The starting design is a 69-residue minibinder that rests its first and third helices against an addiction module antidote of the HigA family, from Pseudomonadota.

Target: MNPIDGLRPVHPGEILCEDFLVPLGLSVNALAHALRVPATRLHEVVKERRAVTPDTALRLARYFGADAQSWLIFRPAST

Starting design: PPNFDLNFEGLSKKEQVLKFLKLYREILKLKDKKERRENLIKLAEEFKKVVGKGARGFVAIVETELAKQ

This is the structural model for those sequences.
């Protein structure tokens, strides 16, 4: 068993990609254009190299119609 | 009180996601807290039942909202 897999919380990038983008048939680039954020920023979130910032959470909330807090809970701050 | 159509069977994955988001917005318009909470719970449960693993983000949306109410 890989210790990283056993201790790792669900990253918001995994949720965004698997639960939203794939079912909707949206590419990361298409979503980045719709959100008006740099595509590299969103790619880093999906690759789990960047946390969702409050700005990105607000844009996702507007696009999907949910509360921005929904995007911030997947990776509770421990640091 | 409107009976929301919470049936996600027979829909494409795209249609399921879009239907969830639409229903979520309509349920949030309800003024009665008890009715709103009950419909949010039903929405998440019905979506999860049909969609399964892919429902994590949508369940989180509902749970976040329920914690606020």
């Amino acid at each position: 068993m890989n210790p990283i897999d056993g201790l790792r919380p669900v990253h918001p990038g995994e949720i965004l990609c698997e639960d939203f983008l794939v079912p909707l048939g949206l590419s990361v680039n298409a979503l980045a254009h719709a959100l008006r954020v740099p595509a590299t920023r969103l790619h880093e979130v999906v690759k789990e190299r960047r946390a969702v910032t409050p700005d990105t959470a607000l844009r996702l909330a507007r696009y999907f119609g949910a509360d921005a807090q929904s995007w911030l809970i997947f990776r509770p701050a421990s640091t | 009180p409107p009976n929301f159509d919470l049936n996600f069977e027979g829909l494409s994955k795209k249609e399921q996601v879009l239907k969830f988001l639409k229903l979520y917005r309509e349920i949030l318009k309800l003024k009665d807290k008890k009715e709103r909470r009950e419909n949010l719970i039903k929405l998440a449960e019905e979506f999860k039942k049909v969609v399964g693993k892919g429902a994590r983000g949508f369940v989180a949306i509902v749970e976040t909202e329920l914690a606020k109410q």

Binder helix 1 lies against target P23, L24 and F64. Helix 3 runs from the target's acidic E14, E18 and D19, past F20 and F74, to D67. All structures and binding changes here are computed predictions, not measurements. Each variant edits the binder and is compared with the parent sequence, the best design so far.

## Variant 1: position 56

Binder R56 forms salt bridges with target E14, E18 and D19, packs against I15 and makes a backbone hydrogen bond to D19. What does R to K at position 56 do?

Result: The variant is predicted to bind far worse, with no reliable placement. Lysine keeps the charge, but arginine's broad guanidinium group probably spans the acidic cluster better.

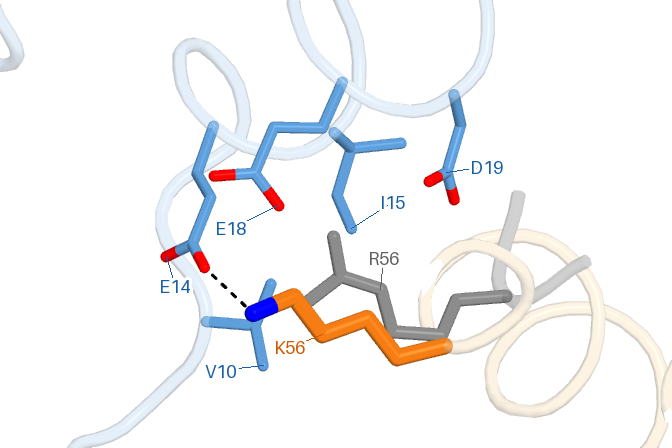
R to K at position 56 beside target E14, E18 and D19, with the old side chain gray, the new one orange and target residues blue. In every panel, a dashed line is a polar contact in that particular model; only those that persist from model to model count as bonds in the text.

## Variant 2: positions 60 and 61

Binder A60 rests on target F74, and I61 on F20 and A66. What follows from A to S at position 60 with I to S at position 61?

Result: A large loss is predicted, and the binding pose is uncertain. Polar serines probably suit this nonpolar surface poorly, though their effects cannot be separated.

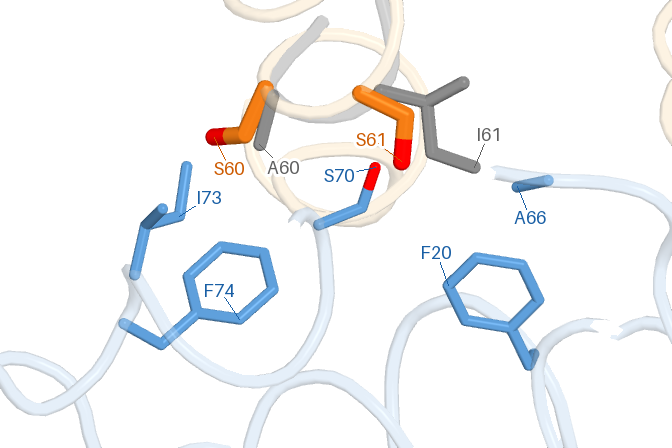
A to S at position 60 and I to S at position 61, laid onto the parent's pose near target F20, A66 and F74.

## Variant 3: position 13

Binder K13 lies against target P23. How does K to T at position 13 fare?

Result: Predicted binding is much worse, with no dependable pose. Short, branched threonine may fail to reach the proline, or may unsettle helix 1.

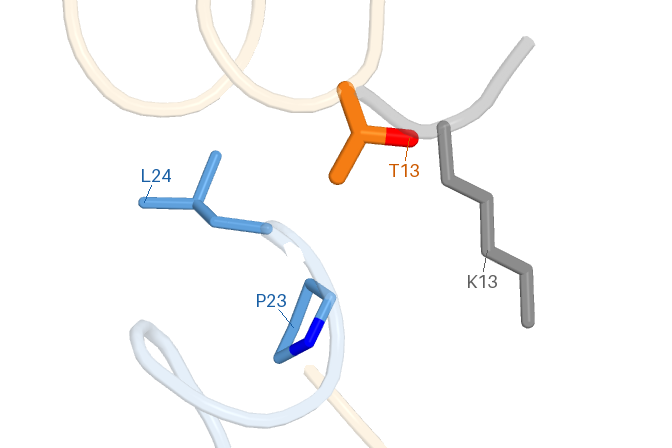
K to T at position 13 near target P23 and L24.

## Variant 4: position 61

Binder I61 packs against target F20 and A66. What happens with I to V at position 61?

Result: The variant is predicted to bind far worse and cannot be placed reliably. Valine is nonpolar but one carbon smaller, suggesting that this site needs filling completely.

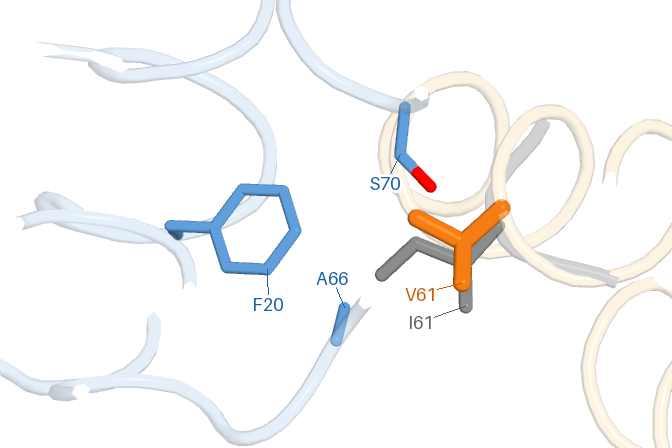
I to V at position 61, laid onto the parent's pose near target F20 and A66.

## Variant 5: position 68

Binder K68 forms a salt bridge with target D67. What is the effect of K to A at position 68?

Result: This is a predicted loss. Alanine makes no lasting target contact, and the missing charge pair is the likely cost.

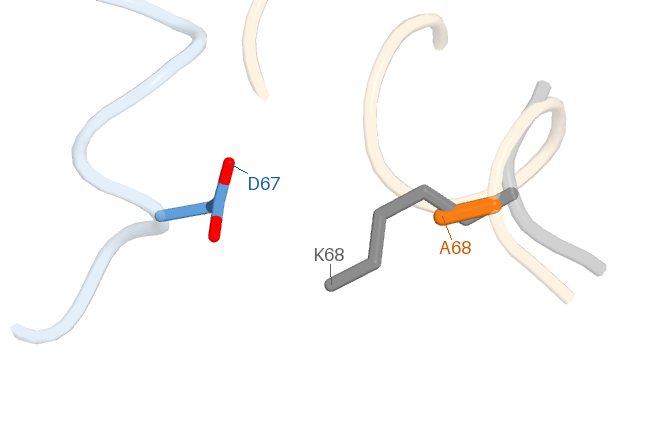
K to A at position 68 near target D67.

## Variant 6: positions 21 and 25

Binder L21 packs against target F64, while R25 grazes G65. What comes of L to R at position 21 with R to F at position 25?

Result: A large predicted loss comes with an uncertain pose. Placing a charge against target F64 may be costly, but either edit could be responsible.

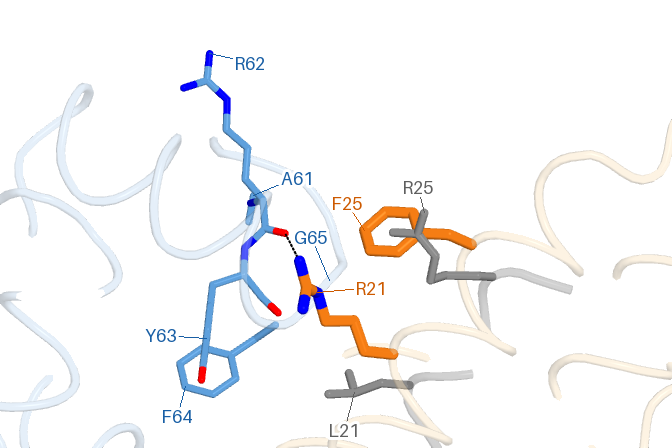
L to R at position 21 and R to F at position 25 near target Y63, F64 and G65.

## Variant 7: position 58

Binder F58 sits against target D19 and F20. What does F to H at position 58 do?

Result: The variant is predicted to bind better and becomes the parent sequence. H58 touches the same residues, so contacts alone do not explain the gain. A more polar ring may suit the border between an acid and an aromatic.

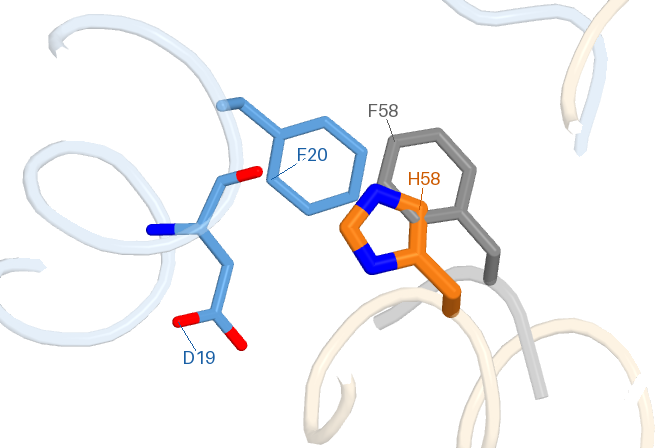
F to H at position 58 beside target D19 and F20.

## Variant 8: position 25

Binder R25 only brushes target F64 and G65. How does R to Y at position 25 fare?

Result: It is predicted to bind much worse. Y25 just grazes target G65, and binder T64 loses the packing it has against target D67 in this parent. An aromatic ring may fit poorly here, though these small changes hardly explain so large a loss.

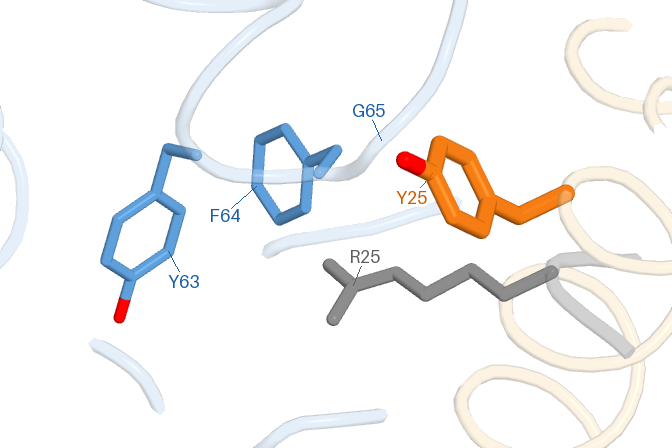
R to Y at position 25 near target F64 and G65.

## Variant 9: positions 56 and 63

Binder R56 pairs with target E14, E18 and D19, while E63 has no persistent target contact. What follows from R to D at position 56 with E to D at position 63?

Result: The predicted loss is large, and no trustworthy pose emerges. Repulsion between D56 and the target's acids is plausible, though the second edit may contribute.

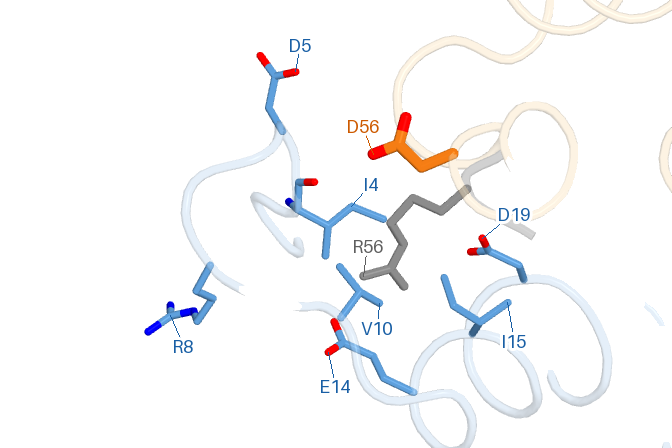
R to D at position 56 near target E14, I15 and D19.

## Variant 10: position 56

Binder R56 still bridges target E14, E18 and D19. What does R to K at position 56 do with H58 present?

Result: The variant is predicted to bind worse. K56 keeps the bridges to target E14 and E18, the I15 packing and the backbone hydrogen bond, but loses the D19 salt bridge. Binder T64 also comes off target D67. Lysine apparently cannot serve the whole cluster.

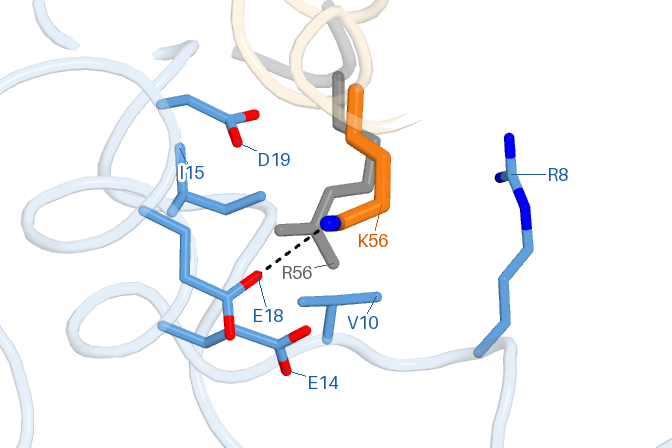
R to K at position 56 among target E14, I15, E18 and D19.

## Variant 11: positions 33 and 58

Binder K33, in helix 2, has no regular target contact, and H58 lies on target D19 and F20. What happens with K to E at position 33 and H to F at position 58?

Result: The pair gives a predicted loss, with contacts at both positions unchanged. This agrees with the preference for histidine in variant 7, although E33 may also matter.

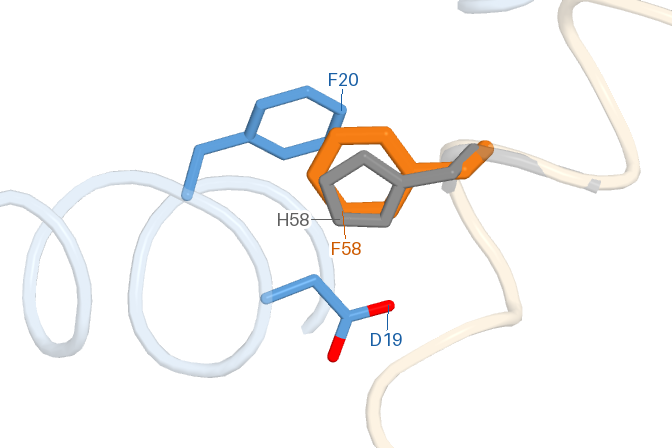
H to F at position 58 beside target D19 and F20.

## Variant 12: positions 16 and 21

Binder Q16 makes no lasting target contact, and L21 now only skims target F64. What comes of Q to R at position 16 with L to F at position 21?

Result: A large predicted gain makes this the parent sequence, carrying both edits along with H58. F21 packs against target F20 and F64, while R16 makes no steady contact. Binder E63 gains a salt bridge to target R8, and K68 adds packing against target D67. Aromatic packing is a plausible cause, but neither edit is tested alone.

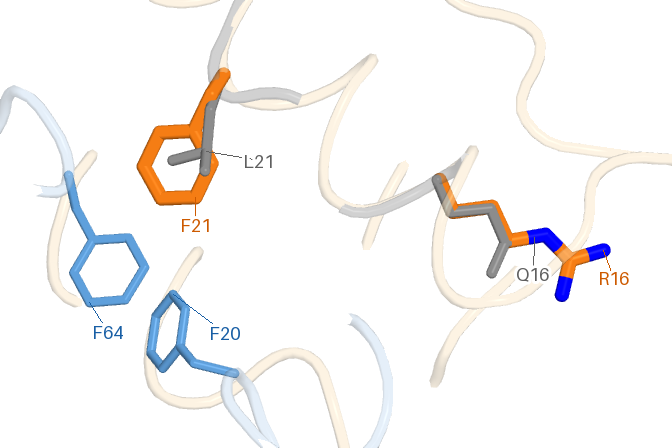
L to F at position 21 and Q to R at position 16, with target F20 and F64.

## Variant 13: positions 54 and 56

Binder G54 grazes target D19, and R56 engages target E14, I15, E18 and D19. How do G to S at position 54 and R to L at position 56 fare?

Result: Predicted binding is far worse. S54 brushes target E18 and D19, L56 keeps only the backbone hydrogen bond, and binder K68 stops packing against target D67. The lost salt bridges probably matter, though replacing glycine could too.

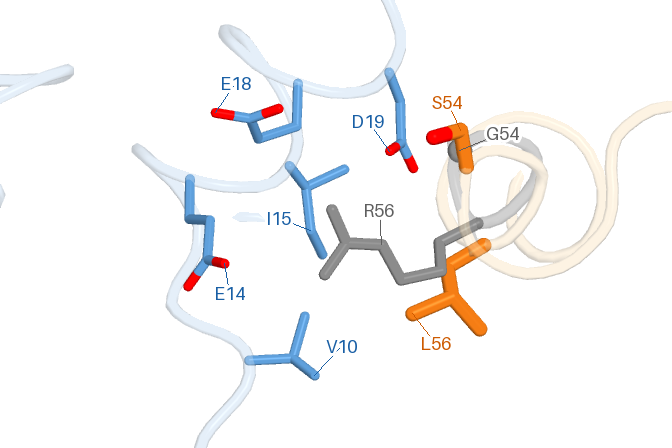
G to S at position 54 and R to L at position 56 near target E14, E18 and D19.

## Variant 14: positions 55 and 68

Binder A55 lightly touches target D19, while K68 packs and pairs with target D67. What follows from A to D at position 55 with K to T at position 68?

Result: The variant is predicted to bind much worse, and its placement is uncertain. Adding an acid near target D19 and removing the charge partner of D67 could each contribute.

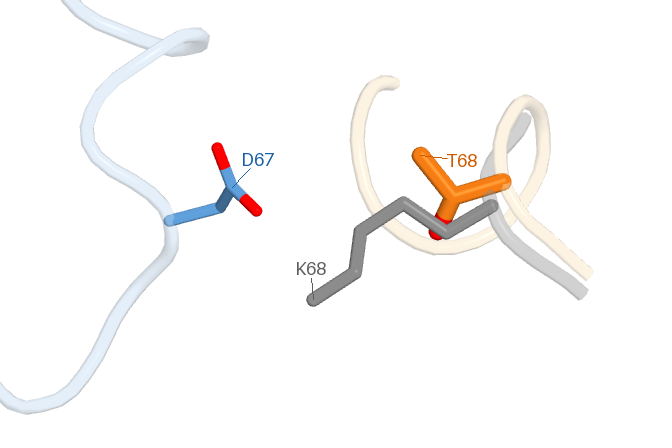
K to T at position 68, laid onto the parent's pose near target D67.

## Variant 15: position 60

Binder A60 rests against target F74. What does A to Y at position 60 do?

Result: A large loss is predicted. Y60 packs against target I73 and F74, and binder Y24 gains contact with target A66. However, binder E63 loses its bridge to target R8, and T64 and K68 stop packing against target D67. The bulky ring probably shifts helix 3.

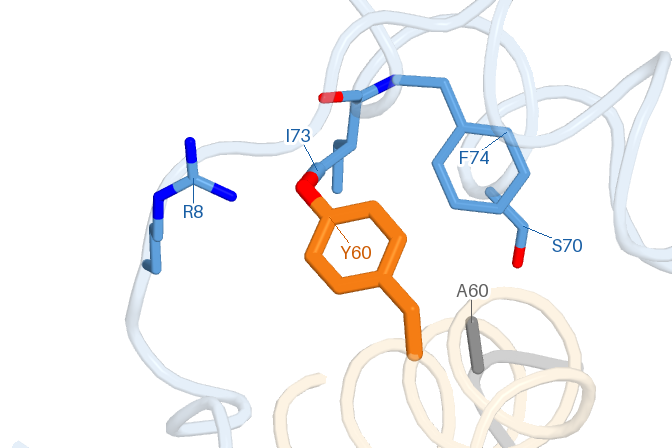
A to Y at position 60 near target R8, I73 and F74.

## Variant 16: position 63

Binder E63 forms a salt bridge with target R8. What happens with E to D at position 63?

Result: The variant is predicted to bind worse. D63 holds no steady target contact, although binder T64 gains a hydrogen bond to target S70. Aspartate seems too short to reach the arginine.

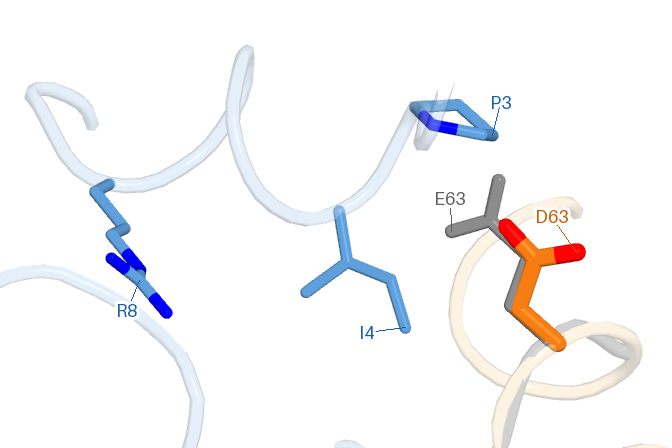
E to D at position 63 near target R8.

## Variant 17: position 68

Binder K68 both packs against target D67 and pairs with its charge. How does K to A at position 68 fare in this parent?

Result: The edit brings a predicted loss. Alanine keeps neither contact, which suggests, as in variant 5, that the long, positive side chain is useful.

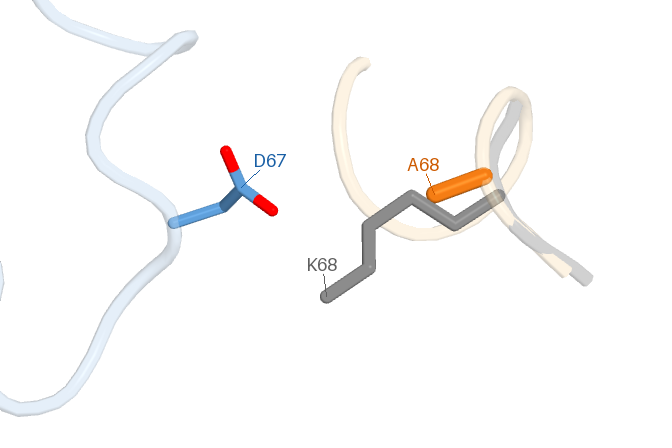
K to A at position 68 beside target D67.

## Variant 18: position 14

Binder K14 packs against target L24 and shares a backbone hydrogen bond with target P23. What does K to A at position 14 do?

Result: It is predicted to bind worse. A14 keeps both contacts, while binder R56 stops packing against target D19. Alanine may cover less of target L24, but the contacts offer no clear explanation.

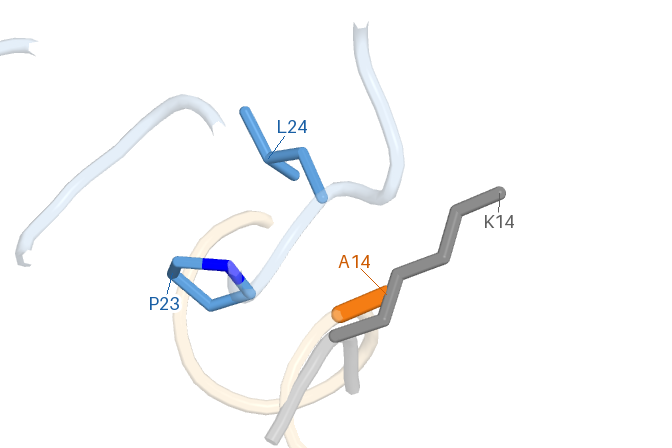
K to A at position 14 near target P23 and L24.

## What the predictions favor

The best design is variant 12, which is predicted to bind far better than the start, with a confidently modelled interface. It carries Q to R at position 16, L to F at position 21 and F to H at position 58.

Final design: PPNFDLNFEGLSKKERVLKFFKLYREILKLKDKKERRENLIKLAEEFKKVVGKGARGHVAIVETELAKQ

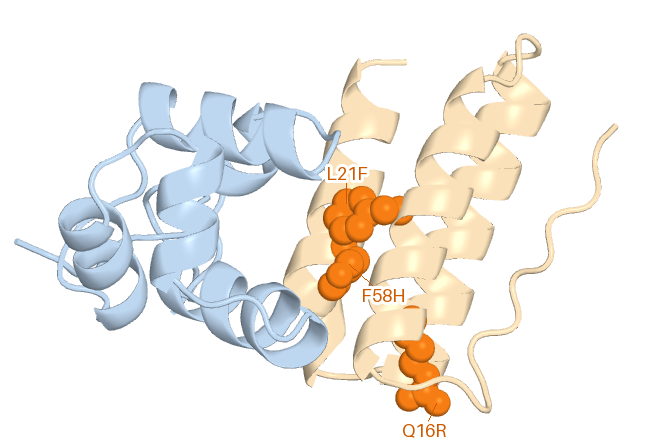
The whole final complex, with the target pale blue, the binder pale orange and side chains that differ from the start as orange spheres.

On binder helix 3, the predictions favor long, oppositely charged partners for the target's charges: R56 for E14, E18 and D19, E63 for R8, and K68 for D67. Between them, they favor a small alanine at 60 against target F74, a full-sized isoleucine at 61 against target F20 and A66, and histidine at 58 beside target D19.

On helix 1, they favor lysines at 13 and 14 along target P23 and L24, where binder V17 and L18 add nonpolar packing. Binder F21 against target F20 and F64 is favored too, with the caveat that it arrives together with R16.

The predictions argue against replacing binder R56, even with lysine, against shortening side chains at 13, 14, 61, 63 or 68, and against aromatic bulk at 25 or 60.